Scientist: The surface this nanobody covers is mostly beta strand, with charged and hydrophobic side chains side by side. It belongs to small ribosomal subunit protein bS6 from a Clostridiales bacterium.

The target sequence is: MSTGYIIISAENAVLGFRNERKPNLSKRRYNMNKYELMYIISCDTAEEKREELIKKFSSYVEAKGGVVEGIDKIGMKKLAYPINFKNEGFYVLMNIQLNPAEVDAMAKLMNITEGIVRQLFVRKEA

The starting nanobody is: QVQLVESGGGLVRTGGSLRLSCAASGSGISLYSMKWYRQAPGLQREWIATISRNGDTNYASSVEGRFTGSRENEETVYLYLNNLEPEDTAVYYCEVSSALLGKSYWGQGTQVTVSS

Modelled complex:
Amino acid sequence: MSTGYIIISAENAVLGFRNERKPNLSKRRYNMNKYELMYIISCDTAEEKREELIKKFSSYVEAKGGVVEGIDKIGMKKLAYPINFKNEGFYVLMNIQLNPAEVDAMAKLMNITEGIVRQLFVRKEA
Amino acid sequence: QVQLVESGGGLVRTGGSLRLSCAASGSGISLYSMKWYRQAPGLQREWIATISRNGDTNYASSVEGRFTGSRENEETVYLYLNNLEPEDTAVYYCEVSSALLGKSYWGQGTQVTVSS
């Protein structure tokens, strides 16, 4: 056992419930920005899967303390330029409030998510 | 260009109801969702409802079940405020924005005051 941590034993675990000094309070987050989040779902993605992806990202925003103000399913549109050998995609516009520190992480998550062709965050004025 | 006018605010007792309206005039924004916000004294503006272009609605948890939004046409939306409480006292605003340009158009607001 290194000097850096408490020995965790059955005795310590037995009384873990007595530690009640940190109430789990939801606090209003400062520094939330409003964004328009446009993302494009592959035309190969079935409608049911598209709905799952939209729910995944709306839930992600809420899990990070943000707010999903609205979701506009714009629909299949031709891309302004080819992306990943595709000329079409399903456009979704999501209006959200999100801590700007979370934007890069969400963008990275979307970039590695199967079915997501592209994403774009545009900051809105309050 | 685009102007938004809210109306229907007023003084009401706790448990009362109001209908707010938002009317857009000018050219060209009927394609976007119209949103309702409110701002109580000393607080930041809070999103409370969205009425999408196709009429779908979405609500903040603080008002869900009590407030109902609807769209009359491309230029007019309503917000029905039911079971009002003193903490609902605020100036209520409607907003519409240009997609992906980051610009918003706001009305001047309508005051709602809920007395205990």
């Amino acid at each position: 056992m290194s000097t850096g941590y408490i020995i965790i034993s059955a005795e310590n675990a037995v009384l873990g419930f007595r530690n009640e000094r940190k109430p789990n309070l939801s606090k209003r987050r400062y520094n939330m920005n409003k964004y328009e989040l446009m993302y494009i779902i592959s035309c190969d993605t079935a409608e049911e899967k598209r709905e799952e992806l939209i729910k995944k990202f709306s839930s992600y925003v809420e899990a990070k303390g943000g707010v999903v103000e609205g979701i506009d399913k714009i629909g299949m549109k031709k891309l302004a330029y080819p992306i990943n050998f595709k000329n079409e995609g399903f456009y979704v516009l999501m209006n959200i409030q999100l801590n700007p520190a979370e934007v890069d992480a969400m963008a990275k998550l979307m970039n590695i998510t199967e079915g997501i062709v592209r994403q774009l965050f545009v900051r809105k004025e309050a | 260009q685009v102007q938004l006018v809210e109306s229907g605010g007023g003084l009401v007792r706790t448990g009362g109801s109001l209908r707010l309206s938002c009317a857009a005039s000018g050219s060209g924004i009927s394609l976007y969702s119209m949103k309702w916000y409110r701002q109580a004294p000393g607080l930041q503006r809070e999103w409370i409802a969205t009425i999408s272009r196709n009429g779908d609605t979405n609500y903040a948890s603080s008002v869900e079940g009590r407030f109902t939004g609807s769209r009359e046409n491309e230029e007019t939306v309503y917000l029905y405020l039911n079971n009002l409480e003193p903490e609902d006292t605020a100036v209520y605003y409607c907003e519409v924005s240009s997609a992906l340009l980051g610009k918003s158009y706001w009305g001047q607001g309508t005051q709602v005051t809920v007395s205990s």

Numbering runs sequentially along each chain, with no antibody scheme. What evidence do we have?

Colleague: Every structure and binding outcome here is a prediction, with no measurement behind it. Each round mutates the incumbent, the best design so far, and is compared with it.

Scientist: Do S52F and T57V, both in CDR2, make this nanobody a better binder?

Colleague: No, a worse one is predicted. Binder Ser52 only grazes target Ile71 and Asp72, Thr57 has no lasting contact, and the variant cannot be placed with confidence. Phenylalanine may be too bulky here, but the mutations aren't separated. The starting design stays.

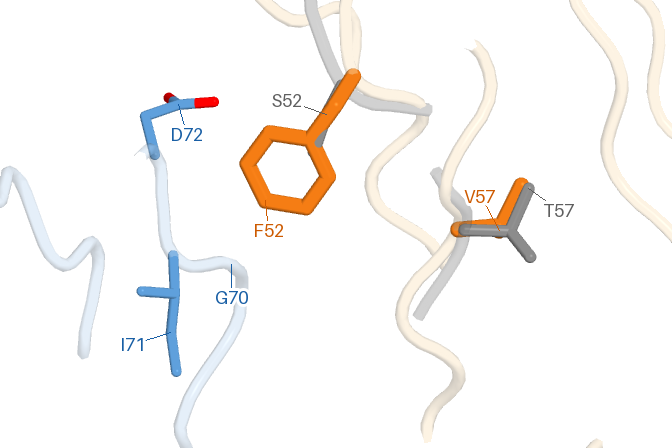
S52F and T57V are overlaid on the earlier pose, with old side chains gray, new ones orange, and target Gly70, Ile71 and Asp72 blue. Each close-up shows one of several predicted models, with close polar atoms joined by dashes; the description keeps to bonds found in a majority of the models.

Scientist: True or false: the G102L variant binds less tightly than the incumbent.

Colleague: True, it is predicted to bind less tightly. Gly102 in CDR3 brushes target Glu36 and the stretch from Val122 to Glu125, and with leucine no clear pose emerges. The loop may need glycine's small size or backbone freedom.

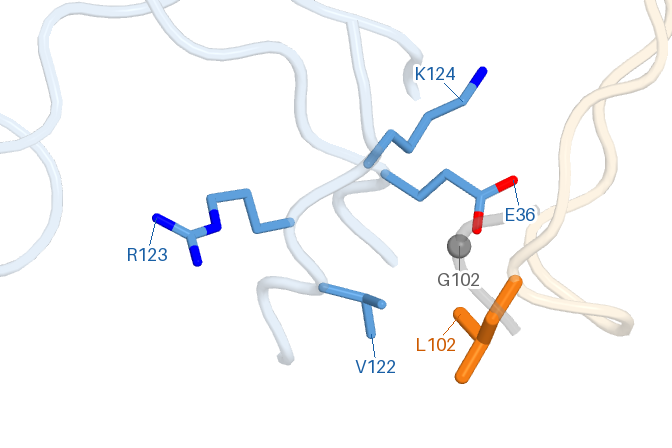
G102L is overlaid on the earlier pose beside target Glu36, Val122, Arg123 and Lys124.

Scientist: Do N58A and E95T compromise binding?

Colleague: Yes, they compromise predicted binding. Asn58 in CDR2 hydrogen-bonds to the backbone of target Val68, and Glu95 in CDR3 forms a salt bridge with target Lys124. Alanine lacks the amide and threonine the charge, so either loss could explain the uncertain pose.

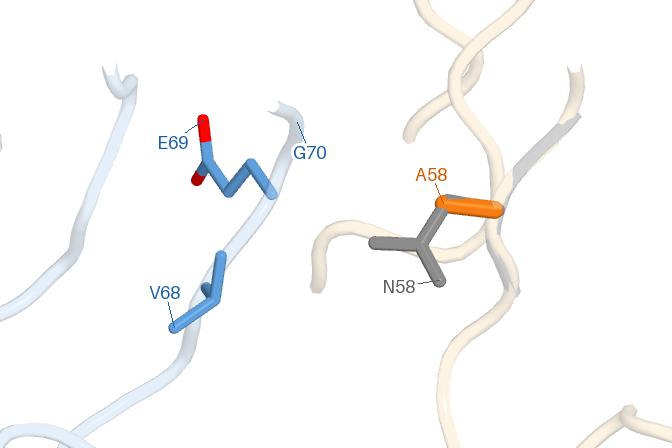
N58A is overlaid on the earlier pose beside target Val68, Glu69 and Gly70.

Scientist: Do N58L and A99V push affinity up or down?

Colleague: Up, in the prediction. Binder Leu58 trades the hydrogen bond to target Val68 for packing against Gly70. In CDR3, Ala99 scarcely reaches target Glu36 and Leu93, whereas the larger Val99 rests on Leu93. The pose shifts, and framework Tyr37 stops packing against target Lys34. Added nonpolar contact may explain the gain, though neither mutation can take sole credit. Both enter the incumbent.

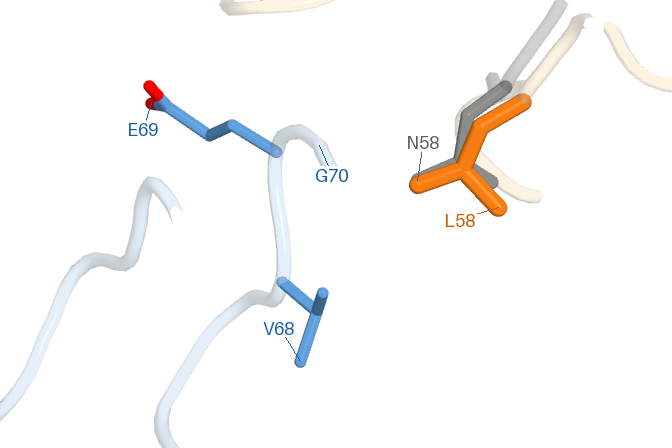
N58L is shown with target Val68, Glu69 and Gly70.

Scientist: Do K35N and E95D give better affinity than this new incumbent has?

Colleague: No, far poorer predicted affinity, with no reliable pose. Lys35 in CDR1 makes a salt bridge to target Glu69 and a hydrogen bond to target Asn95, though it lies near the target's positive Lys124. Asparagine removes the charge, while binder Asp95 may be too short to keep glutamate's bridge to Lys124.

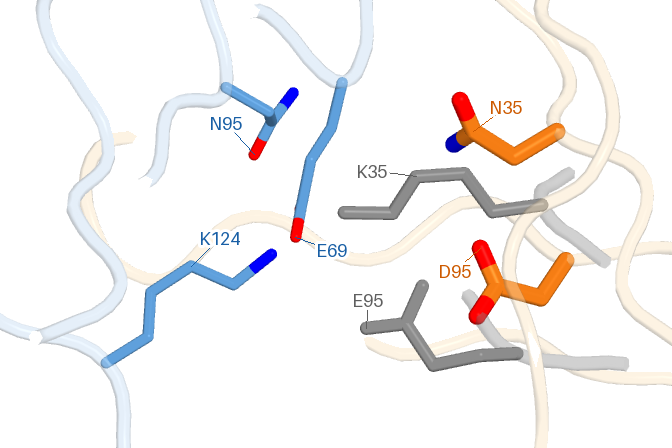
K35N and E95D are shown with target Glu69, Asn95 and Lys124.

Scientist: Say whether L31N raises binding.

Colleague: It doesn't; it lowers predicted binding sharply. Leu31 in CDR1 only skims target Asp72, yet the asparagine variant has no convincing placement. The contacts don't explain this.

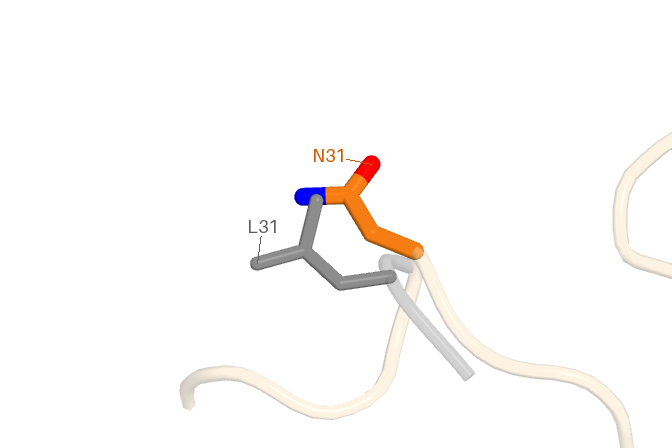
L31N is overlaid on the earlier pose, with no target residue near enough to draw.

Scientist: Do S33V and K103E make it a better binder?

Colleague: No, a far worse one, as modelled. Ser33 in CDR1 lightly touches target Asp72, as Lys103 in CDR3 does target Glu125. The variant's pose is unresolved. Placing glutamate near Glu125 could cause repulsion, but valine's share is unknown.

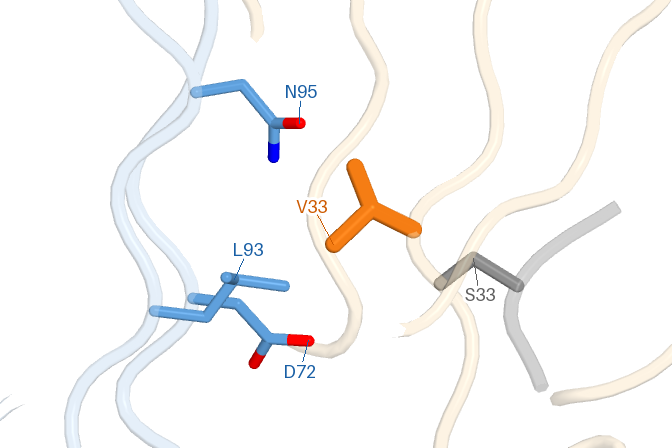
S33V is shown with target Asp72, Leu93 and Asn95.

Scientist: True or false: the E95N variant binds less tightly than the incumbent.

Colleague: True, it is expected to bind much less tightly. Neutral asparagine cannot keep binder Glu95's salt bridge to target Lys124, and no dependable pose remains. As a lone mutation, it suggests this pairing matters. The earlier threonine and aspartate variants fit a need for both charge and reach.

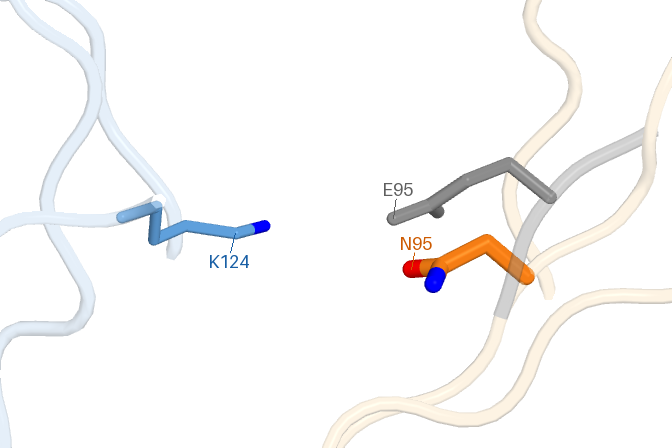
E95N is shown with target Lys124.

Scientist: Does S104H compromise binding?

Colleague: Yes, severely, according to the prediction. Ser104 in CDR3 has only glancing contact with target Lys124 and Glu125, and histidine leaves the placement in doubt. Its ring might crowd them, but such light contacts offer little explanation.

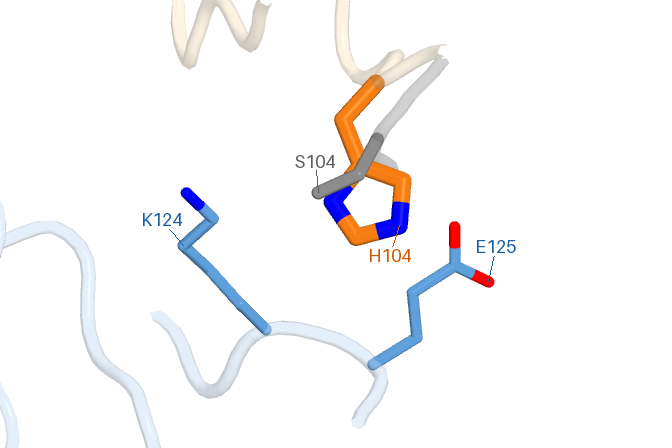
S104H is overlaid on the earlier pose beside target Lys124 and Glu125.

Scientist: Which way do S33L and L100P push affinity?

Colleague: Up, as computed. Where binder Ser33 merely grazes target Asp72, Leu33 lies against Gly70, Ile71, Asp72 and Asn95. In CDR3, Leu100 has a backbone hydrogen bond to target Glu36 and packs against Met38 and Val122; Pro100, which lacks a backbone NH, keeps no steady contact.

The pose shifts, bringing binder Tyr32 onto target Asp72, Ile74 and Leu93. Binder Val99 leaves Leu93, and binder Gly102 loses a backbone hydrogen bond with target Glu125. Broader CDR1 packing plausibly outweighs these losses, with leucine reaching farther than valine could, but proline may also help by reshaping CDR3. Both mutations carry forward.

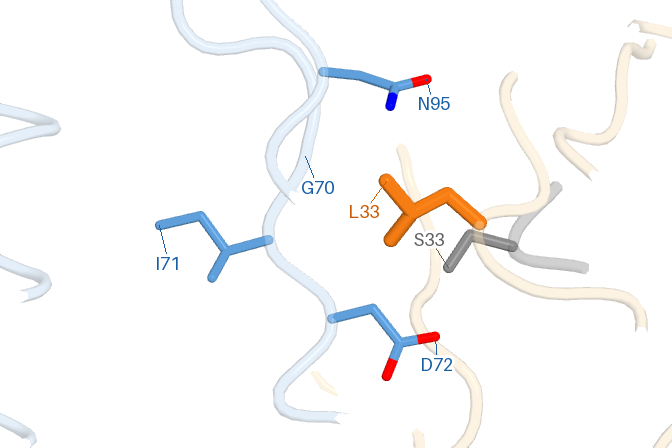
S33L is shown with target Gly70, Ile71, Asp72 and Asn95.

Scientist: Do K35Y and S98Y give better affinity than that incumbent has?

Colleague: No, much poorer modelled affinity. Tyrosine cannot replace binder Lys35's salt bridge to target Glu69, and another large ring replaces Ser98, a CDR3 residue with no stable target contact. Either could account for the lack of a clear pose.

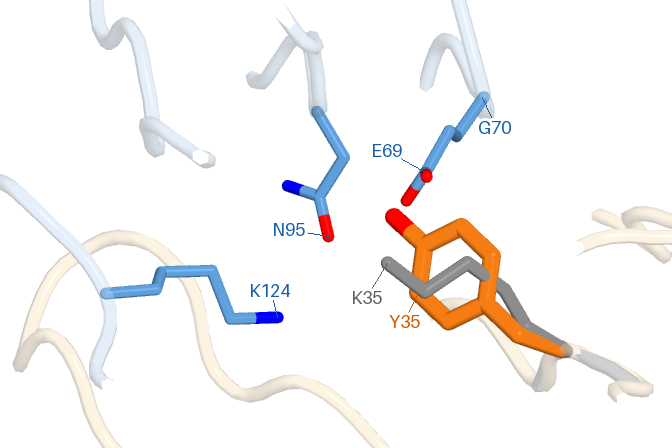
K35Y is overlaid on the earlier pose beside target Glu69, Gly70, Asn95 and Lys124.

Scientist: Say whether L101I with G102S raises binding.

Colleague: It doesn't; predicted binding falls steeply. In CDR3, Leu101 nestles against target Glu36, Met38 and Val122, while Gly102's backbone hydrogen-bonds to that glutamate. The variant has no trustworthy placement. Isoleucine branches nearer the backbone and serine is less flexible than glycine, so either might distort this snug segment.

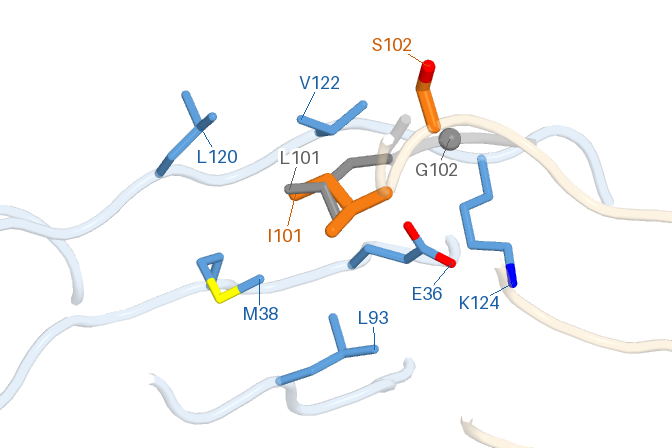
L101I and G102S are shown with target Glu36, Met38, Leu93, Leu120, Val122 and Lys124.

Scientist: Does K35N alone make it a better binder?

Colleague: No, the prediction is far worse, with an uncertain pose. Asparagine can hydrogen-bond, but it is short and neutral, so it probably cannot reproduce binder Lys35's links to target Glu69 and Asn95. Any relief of repulsion from target Lys124 apparently fails to compensate.

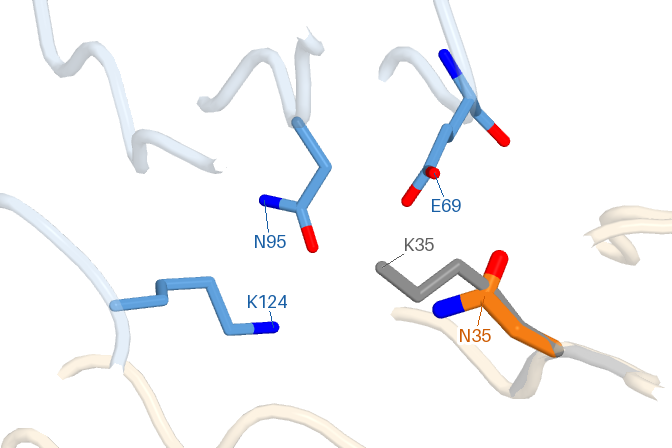
K35N is overlaid on the earlier pose beside target Glu69, Asn95 and Lys124.

Scientist: True or false: the variant with Y32H and T50L binds less tightly.

Colleague: True, far less tightly in the prediction, and its pose is unclear. Binder Tyr32 covers target Asp72, Ile74 and Leu93. Thr50 in CDR2 hydrogen-bonds to the backbone of target Glu69 and sits against Glu69 and Gly70. Histidine offers a smaller, more polar ring and leucine has no hydroxyl, so both are suspects.

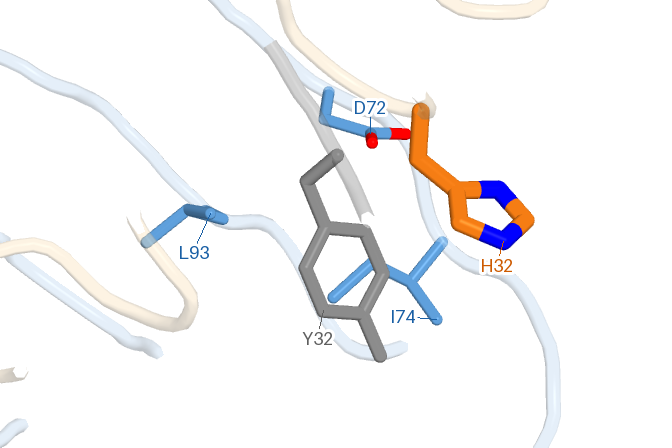
Y32H is overlaid on the earlier pose beside target Asp72, Ile74 and Leu93.

Scientist: Does K35Y by itself compromise binding?

Colleague: Yes, computed binding suffers greatly, even with binder Ser98 intact. Lysine's links to target Glu69 and Asn95 give way to an unresolved pose. Since a small amide and a large aromatic both fail here, the long, positive side chain is probably what counts.

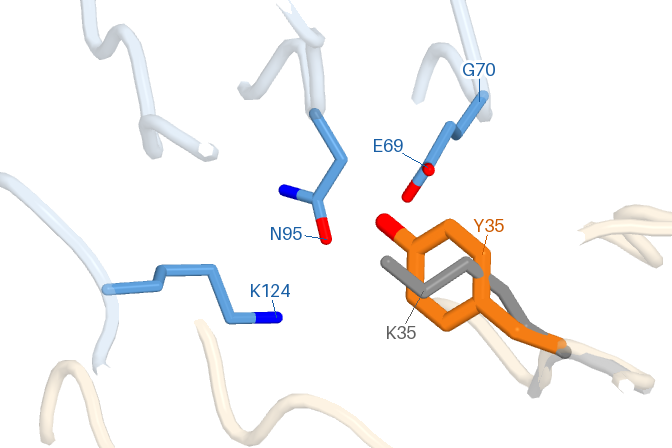
K35Y alone is overlaid on the earlier pose beside target Glu69, Gly70, Asn95 and Lys124.

Scientist: In your opinion, does L58N push affinity up or down?

Colleague: Predicted affinity goes up. Binder Leu58 rests on target Gly70, whereas the restored Asn58 packs against Glu69, without its original hydrogen bond to Val68. Hydrogen bonds from binder Tyr37 to target Glu69 and from binder Ser97 to target Asn95 disappear, so the contacts don't fully explain the gain. A polar amide may suit its acidic neighbour better in the shifted pose, or leucine may never have helped when it arrived with A99V. The incumbent now carries Asn58.

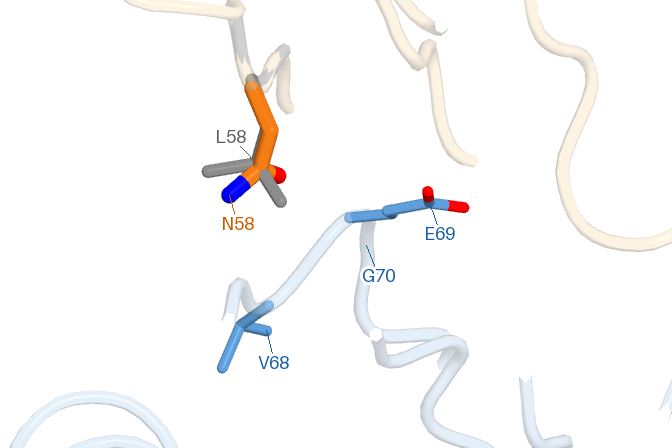
L58N is shown with target Val68, Glu69 and Gly70, with the old binder overlaid on the new pose.

Scientist: Does L101S give better affinity than the incumbent has?

Colleague: No, far poorer affinity is expected. Binder Leu101 now sits in a hydrophobic patch of target Ile8, Met38, Leu120 and Val122. Small, polar serine would probably leave it uncovered, and the variant finds no convincing pose.

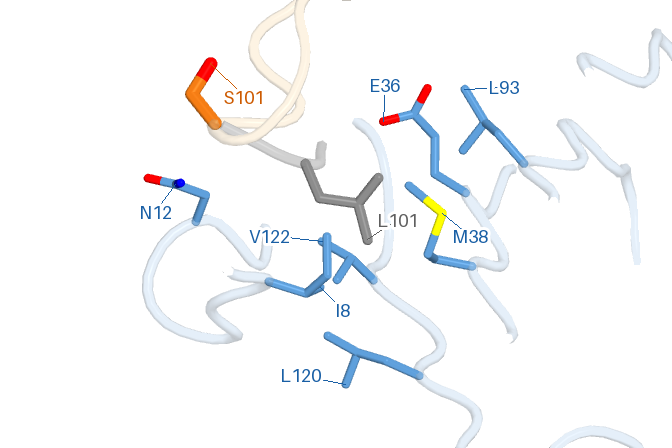
L101S is overlaid on the earlier pose beside target residues including Ile8, Met38, Leu120 and Val122.

Scientist: Say whether Y32V with T50R raises binding.

Colleague: It doesn't; modelled binding drops a long way, with no reliable placement. Valine is unlikely to span target Asp72, Ile74 and Leu93 as binder Tyr32 does. Arginine might attract target Glu69, but may not fit where binder Thr50 meets that residue's backbone. Their effects can't be separated.

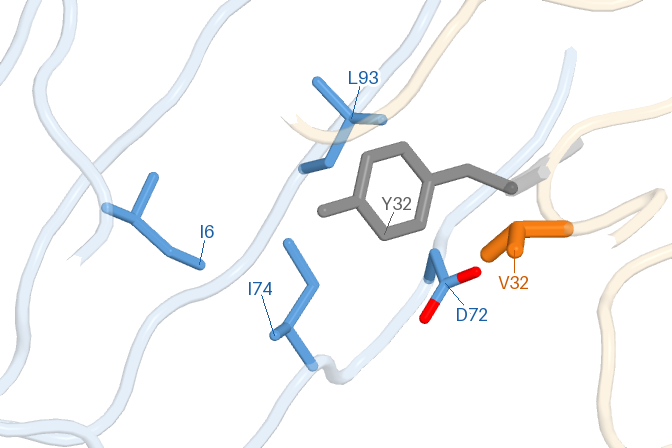
Y32V is overlaid on the earlier pose beside target Ile6, Asp72, Ile74 and Leu93.

Scientist: Which design comes out best overall?

Colleague: The one carrying S33L, A99V and L100P, with position 58 back to asparagine. It is predicted to bind far better than the start, with moderate confidence in its interface.

Its sequence is: QVQLVESGGGLVRTGGSLRLSCAASGSGISLYLMKWYRQAPGLQREWIATISRNGDTNYASSVEGRFTGSRENEETVYLYLNNLEPEDTAVYYCEVSSVPLGKSYWGQGTQVTVSS

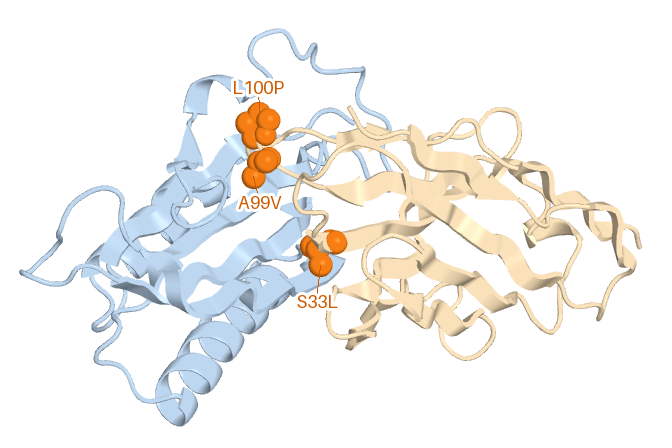
The final complex shows the target in pale blue and the binder in pale orange, with side chains that differ from the start as orange spheres.

Scientist: What does this target want from a binder?

Colleague: The predictions favor two long, charged side chains: binder Lys35 facing target Glu69, and binder Glu95 facing target Lys124. They also favor hydrophobic Leu101 on the target's Ile8, Met38, Leu120 and Val122. Single mutations support all three.

Paired mutations suggest, less firmly, a broad aromatic at binder position 32 over target Ile74 and Leu93, leucine at 33 along target Gly70 to Asp72, and a small hydroxyl side chain at 50 for the backbone of target Glu69. In the final pose, asparagine is preferred to leucine at binder position 58. Binder Arg53 also pairs with target Asp72, and binder Ser97 and Gly102 hydrogen-bond to target Glu36, though no round tests 53 or 97.

The predictions favor keeping binder Gly102 and Ser104 small and leaving Leu31 alone, since even lightly touching positions can be sensitive. Above all, they weigh against removing either tested salt bridge or offering the hydrophobic patch a small polar residue.